An antibody Fv against a Roadblock/LAMTOR2 domain

The starting design was an antibody Fv that sat across strands, loops and the C-terminal end of a Roadblock/LAMTOR2 domain-containing protein from Caldisericota. Every structure and outcome here was computed, and none was measured at the bench.

Target sequence: MDTILNELSKVEGVRGVAIVSTDGLIVEANLPQDLDPDAVAGMCATSFRNSVTTAKVLGSGKVKHVLIETEMDFIIFSSIGNGFLAVVSSRKVNLGFLRIKIDKAVKEIKEKMLEE

Starting design: VH: EVQLVESGGGLVQPGGSLRLSCAASGFTFSSYFMHWVRQAPGKGLEWVAVIRPSLGSTAYADSVKGRFTISADTSKNTAYLQMNSLRAEDTAVYYCARAKVPLLLLLNYWGQGTLVTVSS VL: DIQMTQSPSSLSASVGDRVTITCRASQDIDIFLAWYQQKPGKAPKLLIYSADKLASGVPSRFSGSGSGTDFTLTISSLQPEDFATYYCQQHLSYKTTFGQGTKVEIK

A model of the two together, with the target as the first chain:
């Protein structure tokens, strides 16, 4: 789990990564020191749940990814079942490359959540 | 072999305090969520608290929030449940359990339980 | 909070019977439903997770099914060691909740 987040953190432009339950419990985190991990996790979980509700109302099926594009950052939530992977990166990132790395990380996390 | 052994249960008066211990072996303790789940006599299971020892993250059931504190000592591979302001309704067998990492509310491994009786 | 309701609360059965226990969630929990077995004086034991996945070491006569809000545990041919209380648990939320239990007794 730590290795997966560490590799994702090495992608140029990535500023923070976390695995969070849908209730906002931090599973793992690699976040800048100026961010309160618990506060960030709680707000991200609220945002992710609202996105799930939006997709349900629209009949669009299950949420795979949420992208929040801000002036400074891309903020990406990626579903991993009963939780999600959160990634904060600068807008200077190669978004296509980042999305490939996120998809790989999500697959690896899902594979590990049912094994000892 | 994964083993969890609870201790510290006993008889205590209402308003009293008690500390439960869960000694763990057979796995990398700091890497797993540790849970407390209780069962009142003749009743069902109630989740109480969780800790991630490596991160210090904790969460509590509303029924115990403010009165119970979960903690861990990674040097001793032990989780603790400090129970304060005990009430009759806290009478139960208290189990510790290990969740599957990560995203884990699957309680794969359980201790034998320790009985806490809160009575005058 | 997510409430879990089991049915029936108890049942009597003979060795060899097919036993079915149901669990209903108060809201959609997708597949995040587990089943536990508990014998008197013992800790619960995980049987089924993610609705239909058999935990390690659990006999194949146990099976689970369902998604969303309605779930079923089935024991295809009851054995003497299967007389116990069974609990469902939603494992979607960290504030995990259990059903009230179903006691399976010897007829």
């Amino acid at each position: 789990m730590d290795t997966i987040l560490n590799e994702l953190s090495k992608v140029e432009g990535v500023r923070g990564v976390a695995i969070v339950s849908t209730d906002g419990l931090i599973v793992e985190a690699n976040l800048p020191q100026d961010l309160d991990p618990d506060a960030v996790a709680g707000m991200c979980a609220t945002s992710f749940r609202n996105s799930v509700t939006t997709a349900k109302v629209l009949g669009s099926g299950k949420v795979k990814h949420v992208l929040i594009e801000t002036e400074m950052d891309f903020i990406i939530f990626s579903s991993i079942g009963n939780g999600f992977l959160a990634v904060v990166s600068s807008r200077k990132v190669n978004l296509g490359f980042l999305r490939i790395k996120i998809d790989k990380a999500v697959k690896e996390i899902k594979e590990k959540m049912l094994e000892e | 072999e994964v083993q969890l052994v609870e201790s510290g249960g006993g008889l205590v008066q209402p308003g009293g305090s008690l500390r439960l211990s869960c000694a763990a072996s057979g796995f990398t303790f700091s890497s797993y969520f540790m849970h407390w789940v209780r069962q009142a006599p003749g009743k069902g299971l109630e989740w109480v608290a969780v800790i991630r020892p490596s991160l210090g993250s904790t969460a509590y059931a509303d029924s115990v929030k403010g009165r119970f504190t979960i903690s861990a000592d990674t040097s001793k591979n032990t989780a603790y449940l400090q129970m304060n302001s005990l009430r009759a309704e806290d009478t139960a067998v208290y189990y510790c359990a290990r969740a599957k990492v990560p995203l884990l509310l699957l309680l794969n491994y359980w201790g034998q339980g320790t009985l806490v009786t809160v009575s005058s | 909070d997510i409430q879990m309701t089991q049915s029936p609360s108890s049942l009597s059965a003979s060795v060899g019977d097919r036993v079915t226990i149901t669990c209903r969630a108060s809201q959609d929990i997708d597949i995040f439903l587990a089943w536990y077995q508990q014998k008197p004086g013992k800790a619960p034991k995980l049987l089924i997770y993610s609705a239909d996945k058999l935990a390690s070491g659990v006999p194949s006569r146990f099976s689970g099914s369902g998604s969303g809000t309605d779930f079923t545990l089935t024991i295809s041919s009851l054995q003497p060691e299967d007389f116990a209380t069974y609990y469902c648990q939603q494992h979607l939320s960290y504030k995990t909740t259990f059903g009230q239990g179903t006691k399976v007794e010897i007829k």

Numbering ran sequentially along each chain. Heavy-chain Phe33 lay against target Leu25 and Val27, heavy-chain Arg52 paired with target Glu28, and CDR-H3 reached the target's last helix. The light-chain loops met target Asp23 and Asn82, with light-chain Asp30 forming a salt bridge to target Lys62. Each mutant was compared with the parent sequence, meaning the best design up to then.

1. The first mutation was light-chain tyrosine 94 to lysine, in CDR-L3. The tyrosine had rested on target Asp23 and Leu25, with a backbone hydrogen bond to Asp23. The mutant ranked far lower. No reliable pose emerged, so contacts could not explain why, but an acidic neighbour evidently did not guarantee that lysine would fit.

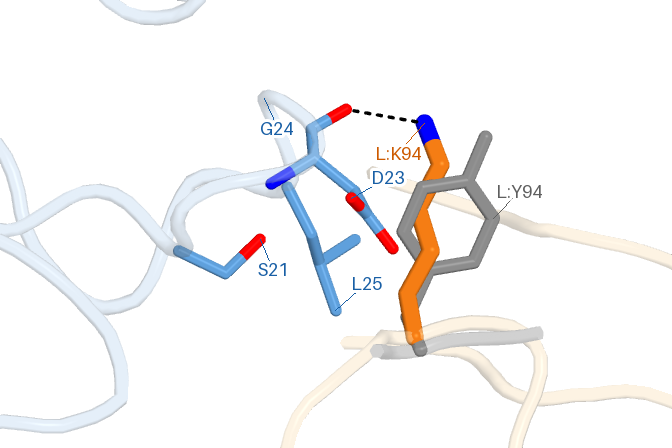
Light-chain tyrosine 94 (gray) to lysine (orange), with target Ser21, Asp23, Gly24 and Leu25 in blue. Here and below, any dashes link polar atoms that lie close in one sampled model; some don't hold up in repeat predictions, and the text doesn't count them.

2. In CDR-H3 came heavy-chain proline 102 to tyrosine, where the proline had touched target Met113. This was predicted to be advantageous and was carried forward. The tyrosine reached target Met1, Ile19, Ile109, Lys112 and Met113. Covering that largely hydrophobic patch probably outweighed losses elsewhere, including a salt bridge to target Lys56.

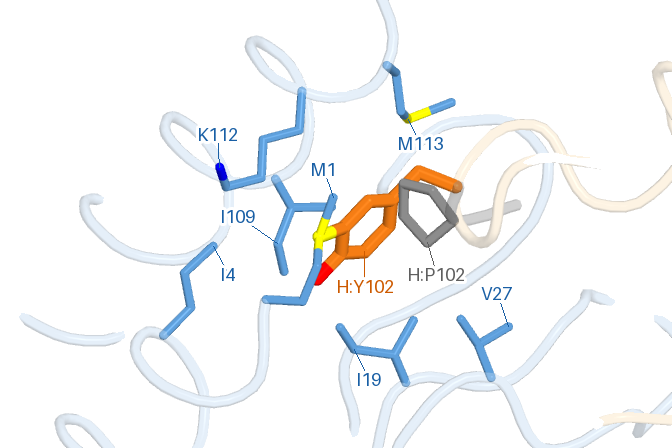
Heavy-chain proline 102 to tyrosine, near target Met1, Ile19, Ile109, Lys112 and Met113.

3. Next was light-chain leucine 92 to isoleucine, at a CDR-L3 contact with target Asn82. The ranking held about level. Isoleucine kept that contact, as seemed reasonable for an isomer.

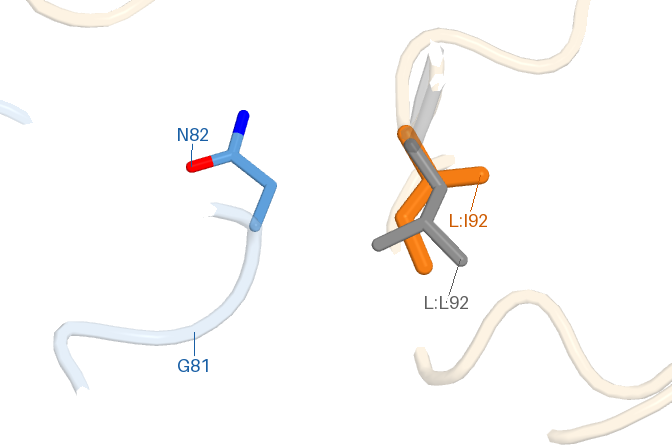
Light-chain leucine 92 to isoleucine, beside target Gly81 and Asn82.

4. Changing light-chain tyrosine 94 to isoleucine removed the ring from target Asp23 and Leu25. It was predicted to be tolerated, and the parent sequence stayed, as after every tie. Both contacts and the backbone hydrogen bond survived, suggesting that the ring was dispensable.

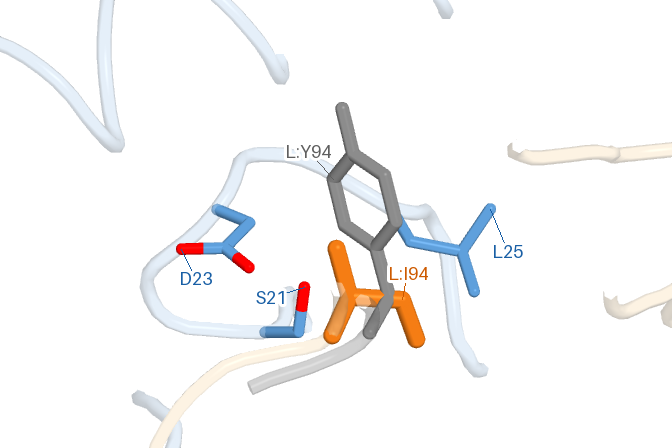
Light-chain tyrosine 94 to isoleucine, beside target Asp23 and Leu25.

5. In CDR-L1, light-chain phenylalanine 32 to leucine replaced a ring lying on target Gly81 and Asn82. The modelled interaction got weaker. Leucine held only Asn82, perhaps because a flat ring covered the exposed glycine backbone better.

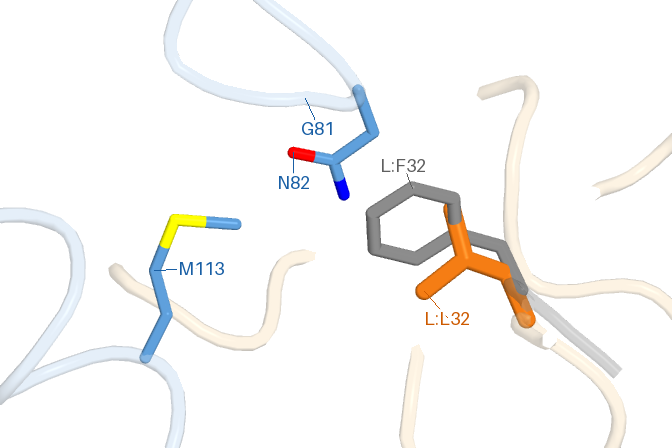
Light-chain phenylalanine 32 to leucine, near target Gly81, Asn82 and Met113.

6. This mutant paired light-chain alanine 55 to histidine, in CDR-L2, with light-chain leucine 92 to serine. The alanine had grazed target Glu116, and the leucine had leaned on target Asn82. Together they ranked about the same as the parent sequence. Histidine hydrogen-bonded to Glu116, but light-chain Ser56 lost such a bond and the new serine scarcely reached Asn82, so gains and losses may have cancelled.

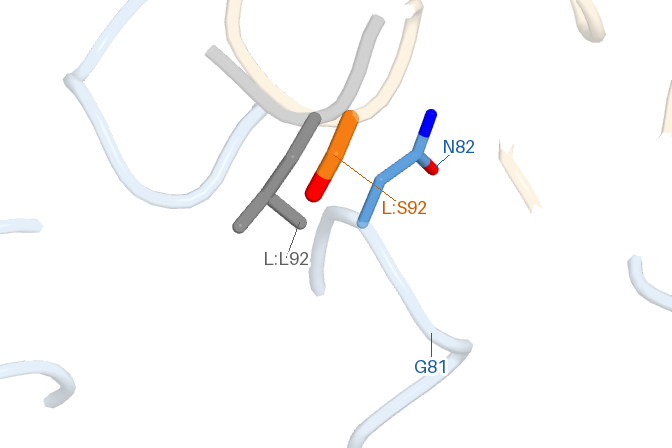
Light-chain leucine 92 to serine, beside target Gly81 and Asn82.

7. Heavy-chain leucine 103 to lysine came with light-chain tyrosine 94 to histidine. The CDR-H3 leucine had brushed target Met113, Glu115 and Glu116, while the tyrosine had met target Asp23 and Leu25. The pair was predicted to be tolerated. Histidine kept only Asp23, and lysine hydrogen-bonded to the Glu115 backbone, possibly offsetting contacts lost at Glu116.

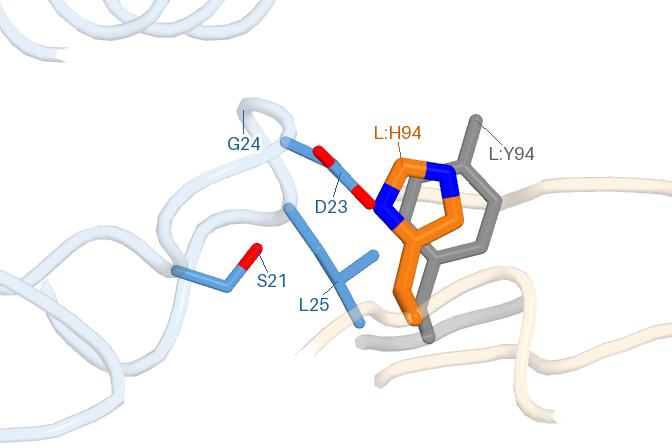
Light-chain tyrosine 94 to histidine, near target Asp23 and Leu25.

8. Heavy-chain tyrosine 102 to valine was combined with light-chain histidine 91 to arginine, in CDR-L3. The tyrosine had covered the hydrophobic patch, and the histidine had skimmed target Asn82. The combination was predicted to destabilize the complex. Arginine gained a backbone hydrogen bond to Asn82, but valine fell short of target Ile19 and Ile109. That lost reach was a plausible cause, though neither mutation was tested alone.

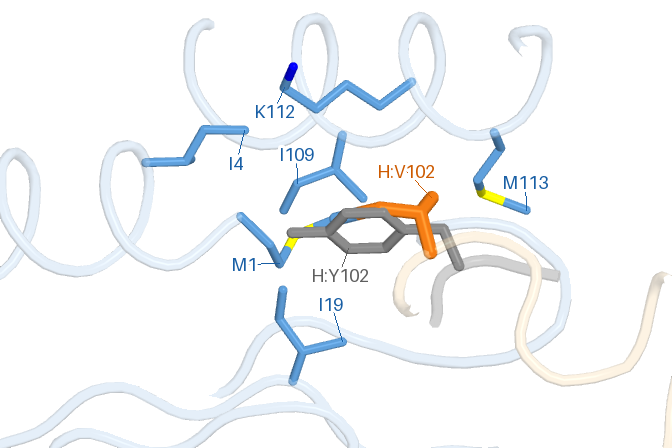
Heavy-chain tyrosine 102 to valine, near target Met1, Ile19, Ile109 and Lys112.

9. Then came heavy-chain threonine 58 to isoleucine, in CDR-H2, and light-chain tyrosine 49 to phenylalanine, in the framework. The threonine had just reached target Leu25, and the tyrosine had lain against target Glu116. This mutant ranked higher and became the parent sequence. Isoleucine remained peripheral, phenylalanine added target Leu114, and heavy-chain Ser57 gained a hydrogen bond to the backbone of target Ile26. Either mutation, or both, could have been responsible.

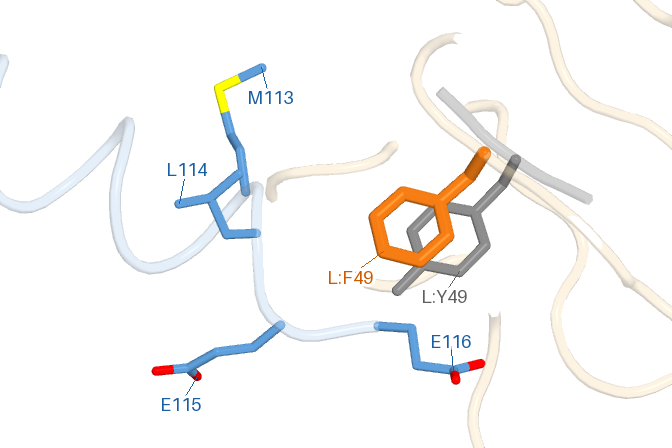
Light-chain tyrosine 49 to phenylalanine, beside target Leu114, Glu115 and Glu116.

10. Heavy-chain tyrosine 102 to arginine replaced a residue that hydrogen-bonded to the backbone of target Met1 and contacted target Ile19, Ile109 and Lys112. It was predicted to be damaging. Arginine touched Met1 and bonded to the Lys112 backbone but missed both isoleucines, suggesting that length could not substitute for a broad hydrophobic face.

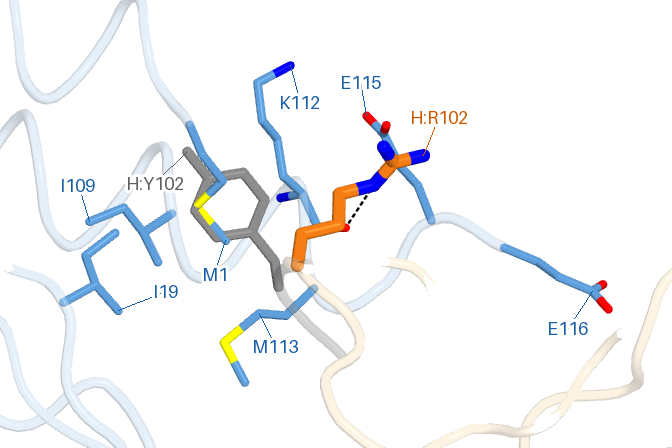
Heavy-chain tyrosine 102 to arginine, near target Met1, Ile19, Ile109 and Lys112.

11. Next door, heavy-chain valine 101 to serine altered a contact with target strand residues Val27 and Glu28. The mutant ranked lower. The pose shifted, leaving serine loosely near target Lys112, Met113 and Glu115, and heavy-chain Tyr102 off both target isoleucines. The nonpolar valine had probably helped position the loop.

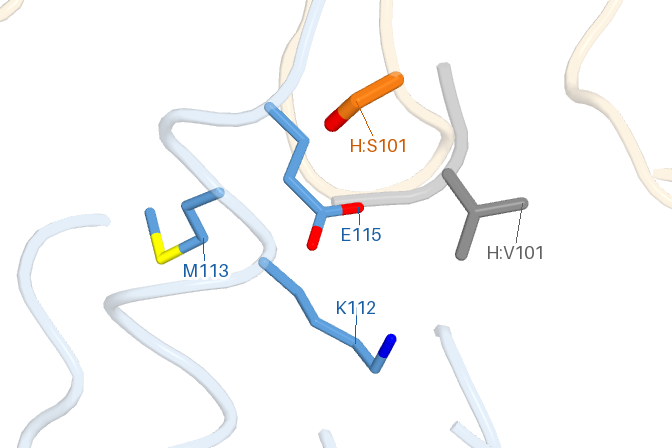
Heavy-chain valine 101 to serine, with the old binder laid onto the new pose, near target Lys112, Met113 and Glu115.

12. Further along CDR-H3 was heavy-chain leucine 104 to phenylalanine. The leucine had lightly touched target Ser21, Leu25 and Val27. The modelled interaction got much stronger, and the mutation joined the parent sequence. The ring settled against all three, probably filling mostly nonpolar space that leucine had left open. Heavy-chain Tyr102 also gained a backbone hydrogen bond to target Asn82.

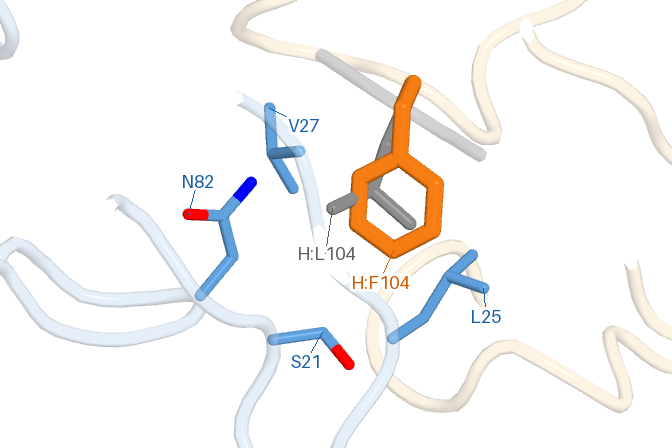
Heavy-chain leucine 104 to phenylalanine, near target Ser21, Leu25, Val27 and Asn82.

13. Heavy-chain leucine 103 to asparagine changed a residue now resting on target Met113. The ranking hardly moved. Asparagine kept that contact and hydrogen-bonded to the backbones of target Met113 and Glu115, perhaps balancing the bond lost between heavy-chain Tyr102 and target Asn82.

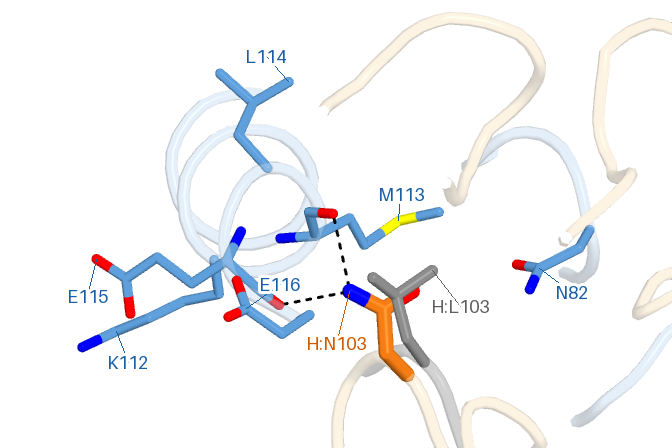
Heavy-chain leucine 103 to asparagine, near target Asn82, Met113 and Glu115.

14. In CDR-L3, light-chain serine 93 to arginine replaced a hydrogen-bond partner of target Asp23. The modelled interaction stayed much the same. Arginine lay against Asp23 without forming a salt bridge, which may explain why its charge brought no benefit.

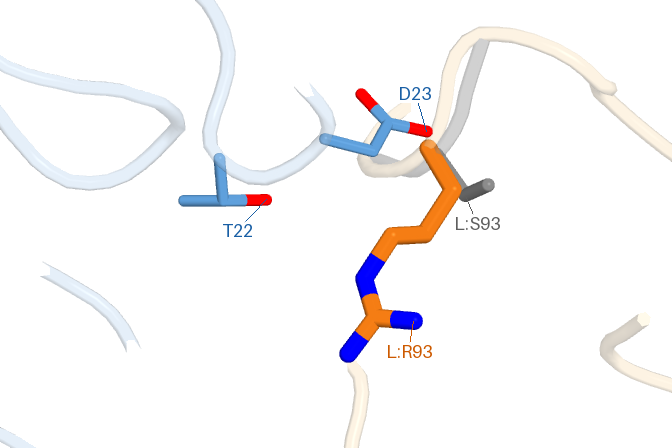
Light-chain serine 93 to arginine, beside target Thr22 and Asp23.

15. Two light-chain mutations came together, phenylalanine 32 to serine and phenylalanine 49 to tryptophan. The first ring had covered target Gly81, Asn82 and Met113, and the second target Leu114, Glu115 and Glu116. They were predicted to destabilize the complex severely. Serine only grazed Asn82, tryptophan retained just Leu114, and further contacts with Glu116 disappeared. Lost packing was the likely cause, but the blame could not be divided.

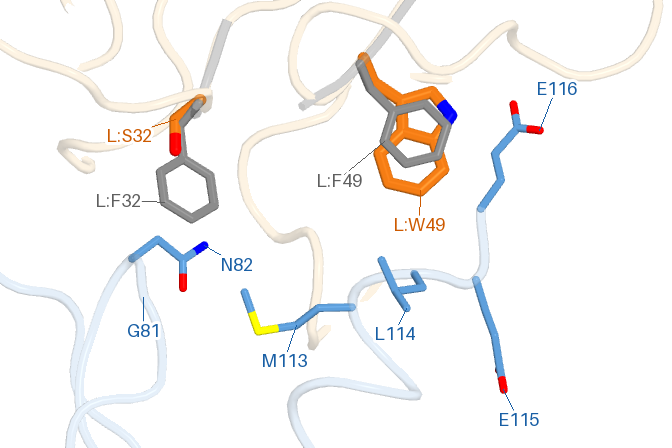
Light-chain phenylalanine 32 to serine and phenylalanine 49 to tryptophan, near target Gly81, Asn82 and Met113 through Glu116.

16. In CDR-L2 came light-chain lysine 53 to arginine, at a contact with target Leu114. It ranked alongside the parent sequence. Arginine kept the contact and added a hydrogen bond to that residue's backbone, perhaps worth little in competition with water.

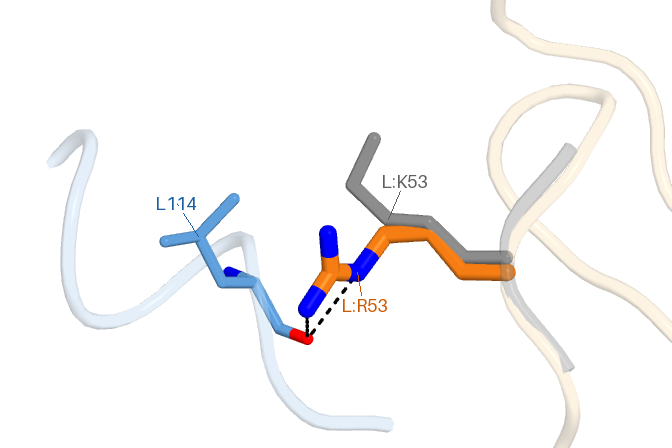
Light-chain lysine 53 to arginine, beside target Leu114.

17. Light-chain tyrosine 94 to leucine revisited the contact with target Asp23 and Leu25. It was predicted to be tolerated. Leucine preserved the packing and the backbone hydrogen bond, although light-chain Ser93 lost its bond to Asp23. Again, an aliphatic side chain seemed sufficient.

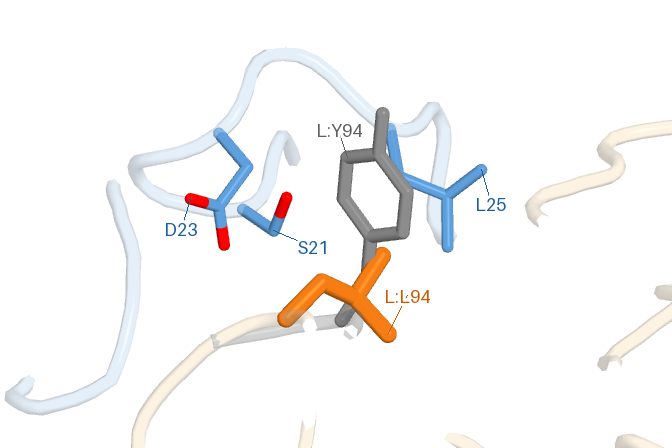
Light-chain tyrosine 94 to leucine, near target Ser21, Asp23 and Leu25.

The best design was mutant 12, which ranked far higher than the start and had a confidently predicted interface. It carried heavy-chain Ile58, Tyr102 and Phe104, and light-chain Phe49.

Final design: VH: EVQLVESGGGLVQPGGSLRLSCAASGFTFSSYFMHWVRQAPGKGLEWVAVIRPSLGSIAYADSVKGRFTISADTSKNTAYLQMNSLRAEDTAVYYCARAKVYLFLLLNYWGQGTLVTVSS VL: DIQMTQSPSSLSASVGDRVTITCRASQDIDIFLAWYQQKPGKAPKLLIFSADKLASGVPSRFSGSGSGTDFTLTISSLQPEDFATYYCQQHLSYKTTFGQGTKVEIK

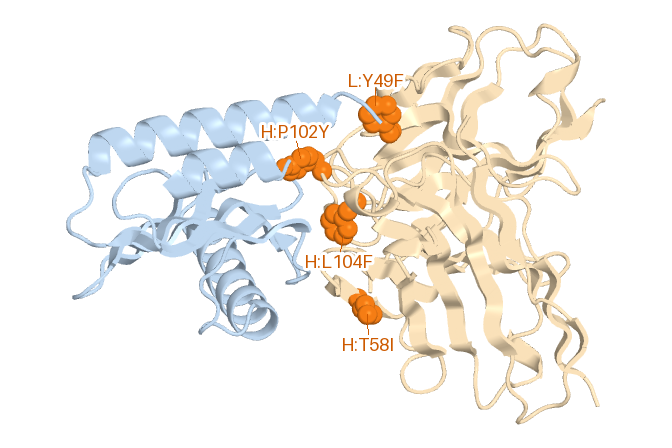
The final complex, with the target pale blue, the binder pale orange and side chains that differ from the start as orange spheres.

So what did this target want? The predictions favored aromatic rings on its hydrophobic patches: heavy-chain Tyr102 reaching target Ile19 and Ile109, and heavy-chain Phe104 over target Leu25 and Val27, with nonpolar heavy-chain Val101 apparently steadying the loop. They also favored light-chain Phe32 over target Gly81 and Asn82. Light-chain Phe49 suited the target's tail, though its benefit was never separated from that of heavy-chain Ile58.

Light-chain position 94 accepted several sizeable uncharged side chains, while extra hydrogen bonds from heavy-chain position 103 or light-chain positions 53 and 55 brought no clear predicted gain. The predictions argued against lysine at light-chain 94, a smaller residue at light-chain 32, serine at heavy-chain 101, and replacements at heavy-chain 102 that left the target's two isoleucines uncovered.